Nanobody design against the flavin prenyltransferase UbiX

The target is UbiX from the Terrabacteria group: MDSDRNRREEMRIIAGVTGATGVIMSYYLLKALKSIEGCEVYLILSDGAKLTWELESSIPLEEMVELADHVYDERDLAAPVSSGSFVTDGMIVLPCSMKTLAGIASGYAENLIVRAADVCMKEGRKVVLVPREMPFGKIHIRNMKEASELGCVIVPPVLTFYNSPGTIEDMINHIVGKILLQFGISYDKFIPWTGEPEKKC

The starting binder is a 117-residue nanobody: EVQLVESGGGLVQPGRSLTLSCAASGFSVSSELMGWYRQAPGKQRELVAAILYEATGYADSVKGRFTISRDNAKNSIYLQMNSLRPEDTALYYCAAKNLKEWSKRYWGQGTQVTVSS

Backbone model:
Amino acid sequence: MDSDRNRREEMRIIAGVTGATGVIMSYYLLKALKSIEGCEVYLILSDGAKLTWELESSIPLEEMVELADHVYDERDLAAPVSSGSFVTDGMIVLPCSMKTLAGIASGYAENLIVRAADVCMKEGRKVVLVPREMPFGKIHIRNMKEASELGCVIVPPVLTFYNSPGTIEDMINHIVGKILLQFGISYDKFIPWTGEPEKKC
Amino acid sequence: EVQLVESGGGLVQPGRSLTLSCAASGFSVSSELMGWYRQAPGKQRELVAAILYEATGYADSVKGRFTISRDNAKNSIYLQMNSLRPEDTALYYCAAKNLKEWSKRYWGQGTQVTVSS
């Protein structure tokens, strides 16, 4: 009931991780995806992501990497995810650096993350970008507009309070839940807005 | 056998500069995650600077003052430390991590940097 069942109804998600603050959010994304039966994760790490992880994360990078089913370096342009004939359900870039956003918006696919996004867009597969920068410059906004017109979904890592977060982890899991909603995936750590606040009676 | 040998530490006055060197053997520095860490007395070891291919990164406390660099021909990395402060006093370690082959860091013996008048 394991790998053979996955082959018939398997969901394949590409996760690109790039160099922007908040790379730890990708750990929580991968934990969420690993909890989903039949979901196979194809992780791509940029050099910037690896460096940012070492600078800001207390969790060993190996623990994040071990949550994925397949792991690729951003230079591996021969990886299966670089080909449209390798069928996937789409891609998440979390965090999405302004460099990666620009590459996707312009079609300049010099690395596997931008190449995989390009393949997903060409094949009509969902691409969710989680751009992280503050403040946004005019060119960043223009690139987000261009990426959106190409069919990407822009999910900024915005804090919410209606879900009564008690921890930073709660806030991250809410962002992860918003991302997963784009793929029709229910996430038990996501508290949707119901029209009434969850807060203190 | 992987070996990392630091050199260049010493006693310097505040405001002055110092360059640390780390010579590597048993692997190539050109494609590995290389870094400088430091440990002050009574403190935990902390990452100071890292380099992987063309990407570099720095701890906030040293940004603008320290520069990591690599010389592939000498199989070495360097830490240029400018505008040194007393709080930069620490034992400085070179480290290497190969994300494909090694799950843990390899450390050098350390070189002492003391910044005092």

The site is a mostly helical surface where the target's L51, L55 and L61 lie among the acidic D47, E54 and E62 and the basic K50 and R75. The binder's CDR2 covers target D47, K50, L51 and R75, while CDR3 reaches target K50, E54, L61 and E62. Binder L33 in CDR1 and the framework residues Y37 and L47 gather around target E54. Numbering is sequential along each chain, and mutations always refer to the binder. All structures and effects on binding described here are computed predictions, with no laboratory measurement behind them.

The first step is W102L in CDR3, and the prediction places it about level with the starting design. Binder W102 has no settled contact with the target, whereas leucine rests against target E62 and V65. Contact with target K50 also passes from binder L99 to L33. These changes bring no apparent net benefit, so the starting sequence remains the working design.

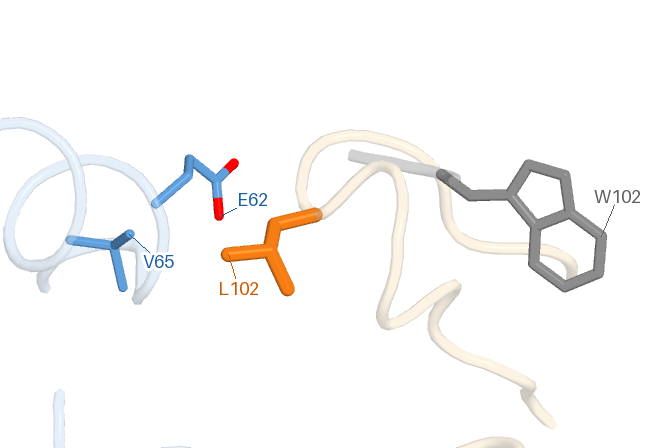
W102L beside target E62 and V65, with the old binder laid onto the new pose, the old side chain in gray, the new one in orange and target residues in blue. In every panel, a dashed line is a polar contact in that particular model; the description keeps to bonds found in a majority of the models.

The S103K variant is set against the working design, and its predicted binding is about the same. Serine and lysine alike only graze target E62 from this CDR3 position. The added positive charge finds no salt bridge despite the nearby acid, and serine stays.

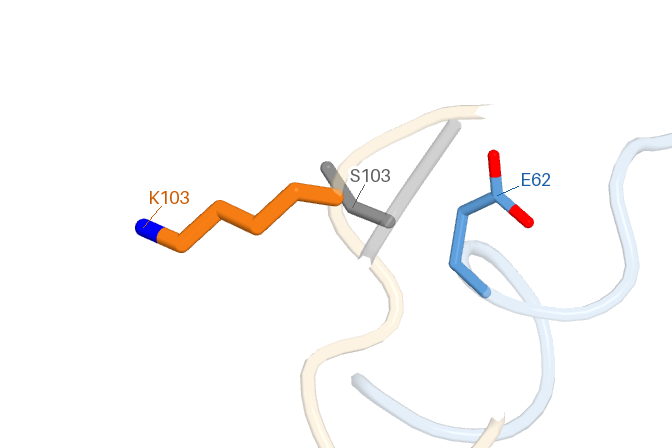
S103K beside target E62.

A50D+Y58H, in the binder's CDR2, greatly weakens predicted binding. Beforehand, binder A50 just brushes target L51, and Y58 just brushes target L55. The variant cannot be placed on the target with confidence, so its contacts are unknown. A carboxylate beside a hydrophobic leucine may be costly, but the effects of the two mutations cannot be separated. Neither is kept.

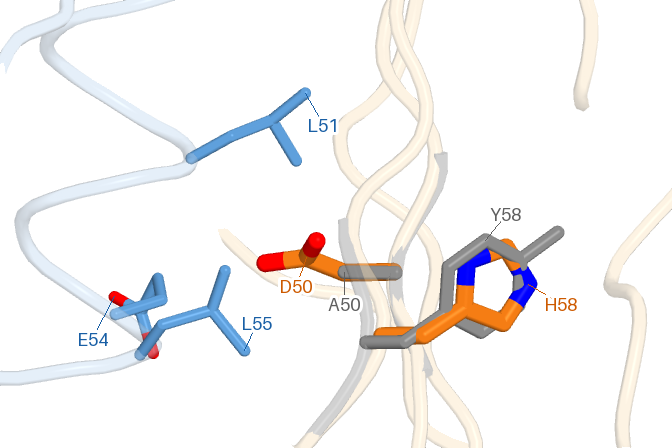
A50D+Y58H laid onto the earlier design's pose, with target L51, E54 and L55.

Swapping in Y53H+L99M is expected to make the nanobody a stronger binder. In CDR2, Y53 lies against target D47 and R75, and histidine keeps that packing while adding hydrogen bonds to them. Its ring can both donate and accept, which plausibly suits a spot between an acid and an arginine. In CDR3, M99 retains leucine's contact with target K50 but gives up target L61. Elsewhere, binder W102 settles against target L61, E62 and V65, and binder Y37 loses its hydrogen bond to target E54. The gain belongs to the pair, and both mutations enter the working design.

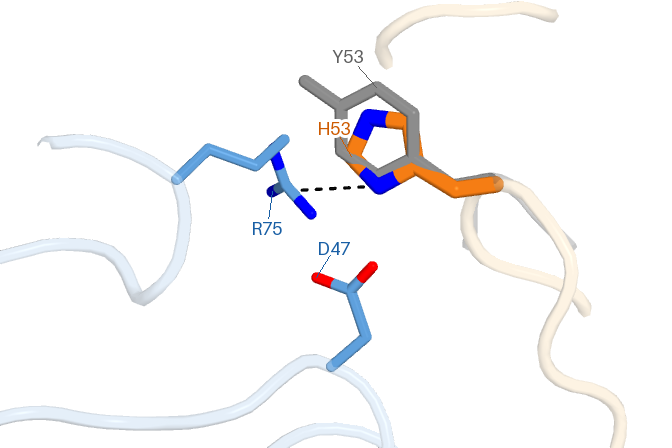
Y53H with target D47 and R75.

Here L33I+H53T sharply lowers predicted binding. Binder L33 sits against target L51 and E54, while isoleucine meets target K50 instead. T53 keeps a hydrogen bond to target D47 but loses histidine's packing and its bond to target R75. Binder Y37 regains its hydrogen bond to target E54, which is evidently not enough. Threonine's short reach or isoleucine's different branching could be responsible, and both mutations are dropped.

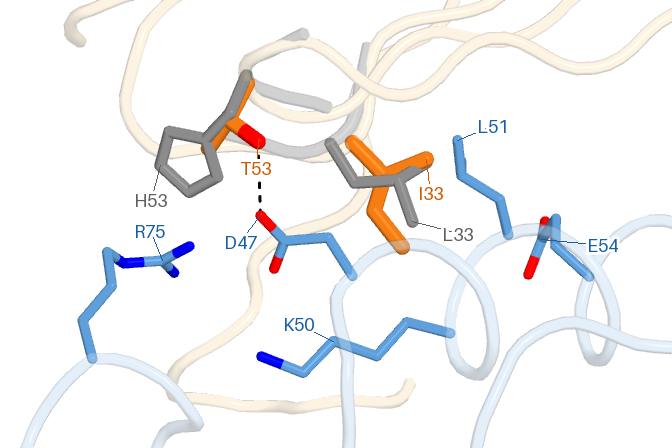
L33I+H53T with target D47, K50, L51, E54 and R75.

Modelling H53L+R105K against the target places it far below the working design. No reliable pose emerges. A leucine side chain cannot make the hydrogen bonds that H53 offers target D47 and R75. Lysine preserves the charge of R105 in CDR3, but it is shorter and may not reproduce the salt bridge to target E54. Either change could account for the result, and neither is carried forward.

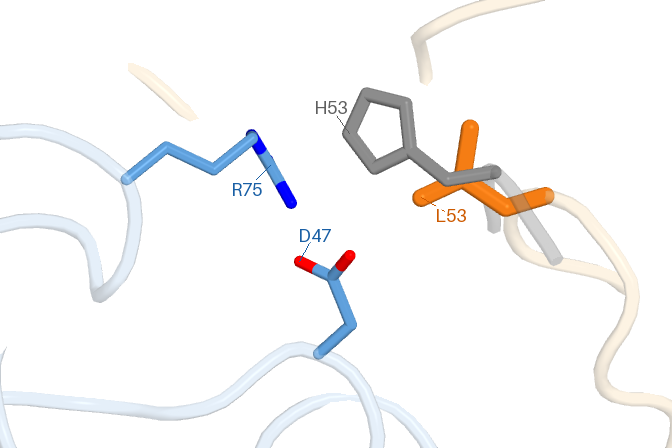
H53L with target D47 and R75.

The H53E variant is compared with the working design, and its computed binding is inferior. Glutamate still lies against target D47 and R75, but histidine's hydrogen bonds are gone. Although its charge could suit the arginine, it probably repels the aspartate. This single mutation suggests that polar pairing matters here beyond simply filling the space, and H53 stays.

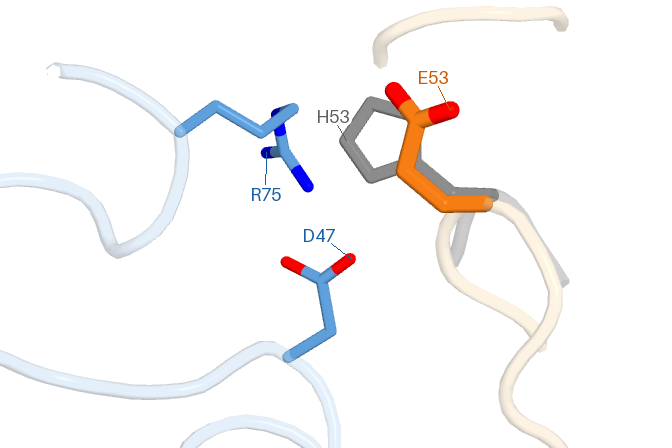
H53E with target D47 and R75.

A50I, a larger hydrophobic side chain in CDR2, weakens modelled binding. Where alanine hardly reaches target L51, isoleucine presses against target L51, E54 and L55. At the same time, binder L33 loses target L51 and binder L47 loses target E54. The added bulk seems to gain its contacts at the expense of its neighbours, so alanine is retained.

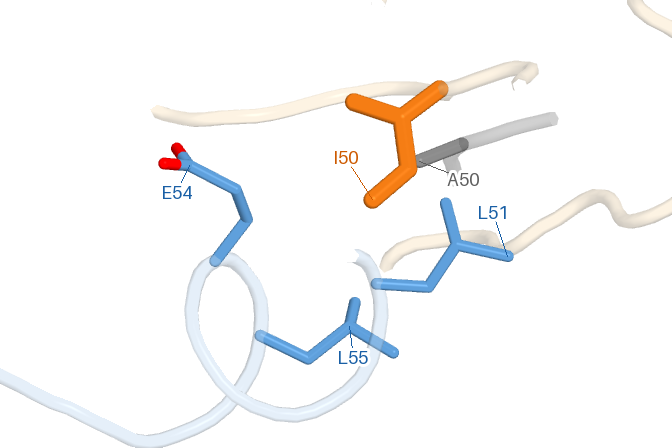
A50I with target L51, E54 and L55.

Swapping in K97E is predicted to leave a much weaker binder. K97 in CDR3 forms salt bridges with target E54 and E62, and with glutamate there the nanobody has no dependable placement. Repulsion between the new carboxylate and these acids is the likely cause. The mutation is discarded.

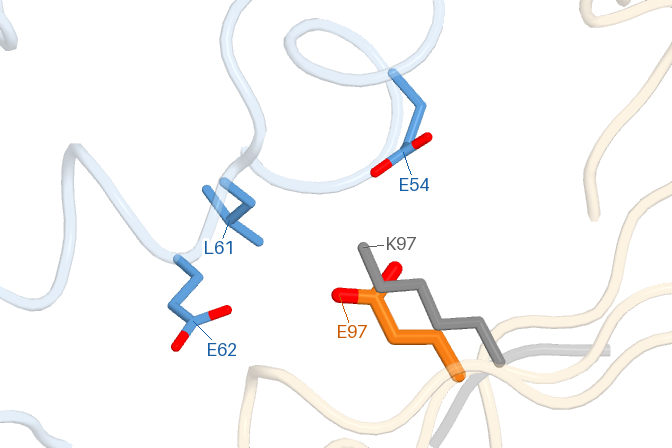
K97E with target E54, L61 and E62.

Here K97Y raises predicted binding by a wide margin. The lysine's salt bridges to target E54 and E62 give way to tyrosine packing against target L61 and E62. Binder Y37 recovers its hydrogen bond to target E54, and M99 gains target L45 and V65. Some packing is lost: binder L33 with target L51, H53 with target D47, and W102 with target L61. A neutral ring may suit this partly hydrophobic patch because it covers the leucine without the cost of burying a charge. Y97 joins H53 and M99 in the working design.

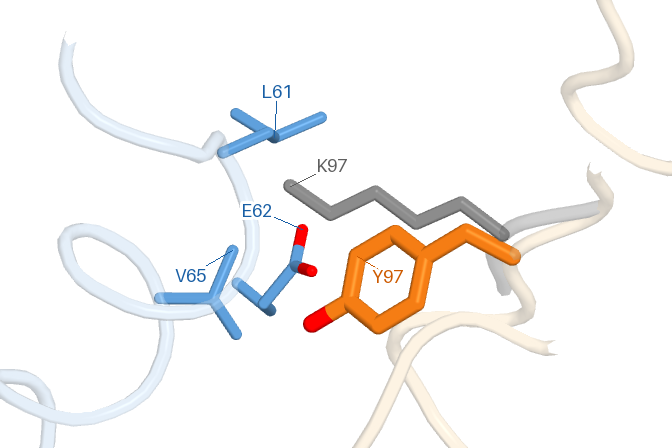
K97Y with target L61, E62 and V65, the old binder laid onto the new pose.

The prediction for W102L+R105F places it far below the working design. Going into this step, binder W102 has no persistent target contact, while R105 forms salt bridges with target E54 and E62 and also leans on E62. The variant yields no trustworthy pose. Losing the arginine's charge is a chemically plausible cause, though this step alone cannot divide the blame. The pair is rejected.

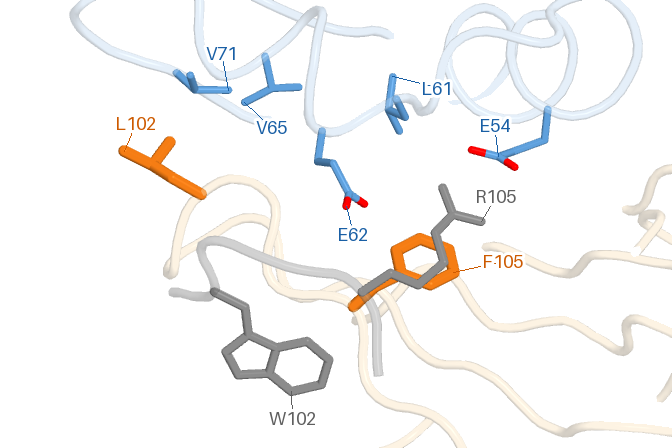
W102L+R105F with target E54, L61, E62, V65 and V71.

R105F alone is set against the working design, and its predicted binding is far inferior. Again the complex cannot be modelled confidently, so this mutation is sufficient to do the damage. Phenylalanine cannot replace the salt bridges to target E54 and E62. With tyrosine at binder position 97, those acids probably depend on R105 for a positive partner, and it stays.

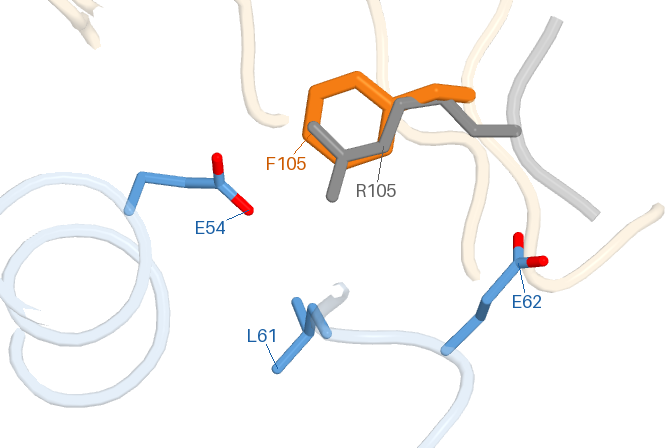
R105F with target E54, L61 and E62.

W102L, now alone in the working design, greatly weakens predicted binding. Leucine picks up target V71 where tryptophan has no stable contact, but binder M99 loses target V65 and D73, and binder K100 loses its salt bridge to target D76. The same mutation is about neutral in the starting design, which suggests that tryptophan supports a CDR3 shape that matters only in this later background. W102 is kept.

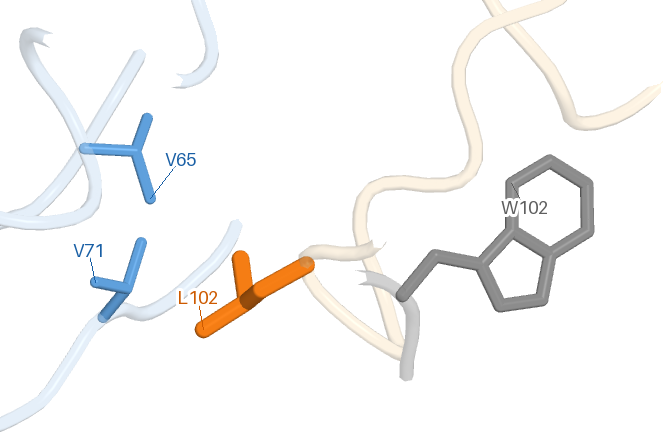
W102L with target V65 and V71.

Swapping in A50Y is expected to leave a far weaker binder. Alanine's glancing contact with target L51 gives way to a model with no reliable placement. The ring is probably too large for the space, a reading consistent with the results for isoleucine and for the pair containing aspartate. Alanine remains.

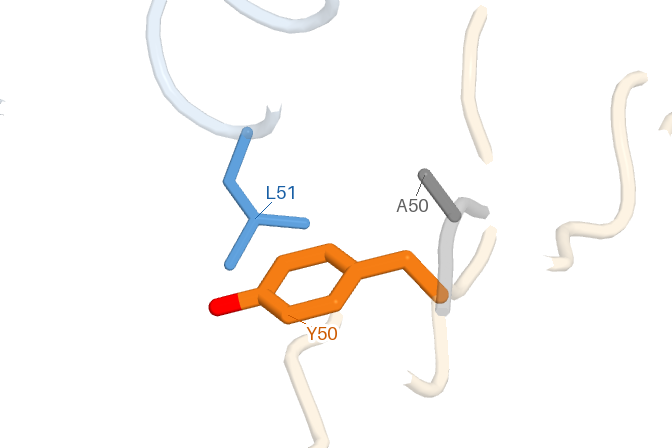
A50Y with target L51.

Here A55T+Y97K lowers predicted binding. In CDR2, threonine fits against target D47 and L51, where alanine only skims L51. K97 trades tyrosine's packing for salt bridges to target E54 and E62, while binder L33 regains target L51 and W102 regains target L61. However, binder M99 loses target L45, V65 and V71. The decline is consistent with undoing K97Y, although the separate effect of A55T is unknown. Neither mutation is adopted.

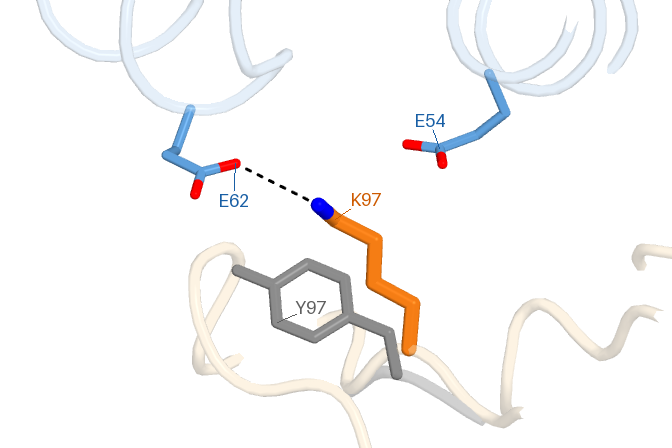
Y97K with target E54 and E62, the old binder laid onto the new pose.

The best design overall is Y53H+K97Y+L99M, which has a confidently modelled interface and is predicted to bind far better than the start: EVQLVESGGGLVQPGRSLTLSCAASGFSVSSELMGWYRQAPGKQRELVAAILHEATGYADSVKGRFTISRDNAKNSIYLQMNSLRPEDTALYYCAAYNMKEWSKRYWGQGTQVTVSS

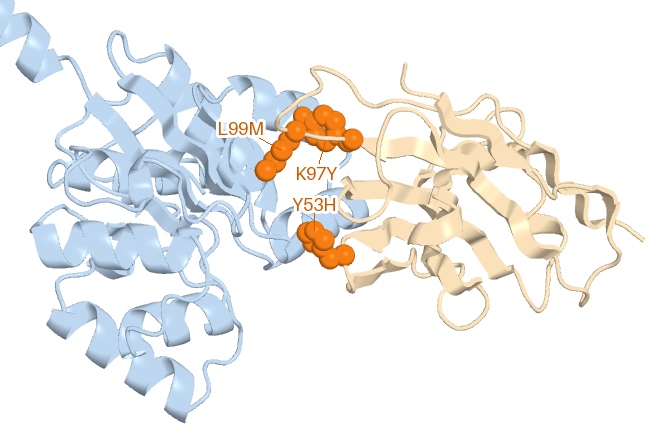
The whole final complex, with the target in pale blue, the binder in pale orange and the side chains that differ from the start as orange spheres.

The predictions favor a binder that answers this site's acids while covering its hydrophobic patches. In CDR3, that means arginine at 105 for target E54 and E62, and tyrosine at 97 against target L61 and E62. The flexible M99 spreads across target L45, K50, V65, V71, Y72 and D73, although its own contribution is never isolated. Binder K100 pairs with target D76, and W102 appears to support the loop despite having no steady contact itself.

In CDR2, the predictions favor histidine at 53, hydrogen bonding to target D47 and R75, and a small alanine at 50. Binder L33, Y37, L47 and L52 complete the modelled interface along the stretch from target D47 to L55, though none is varied alone. The changes to avoid are an acid at binder position 53 or 97, added bulk at 50, replacing the charge at 105 with a hydrophobic ring, and shrinking W102 to leucine once the rest of this interface is in place.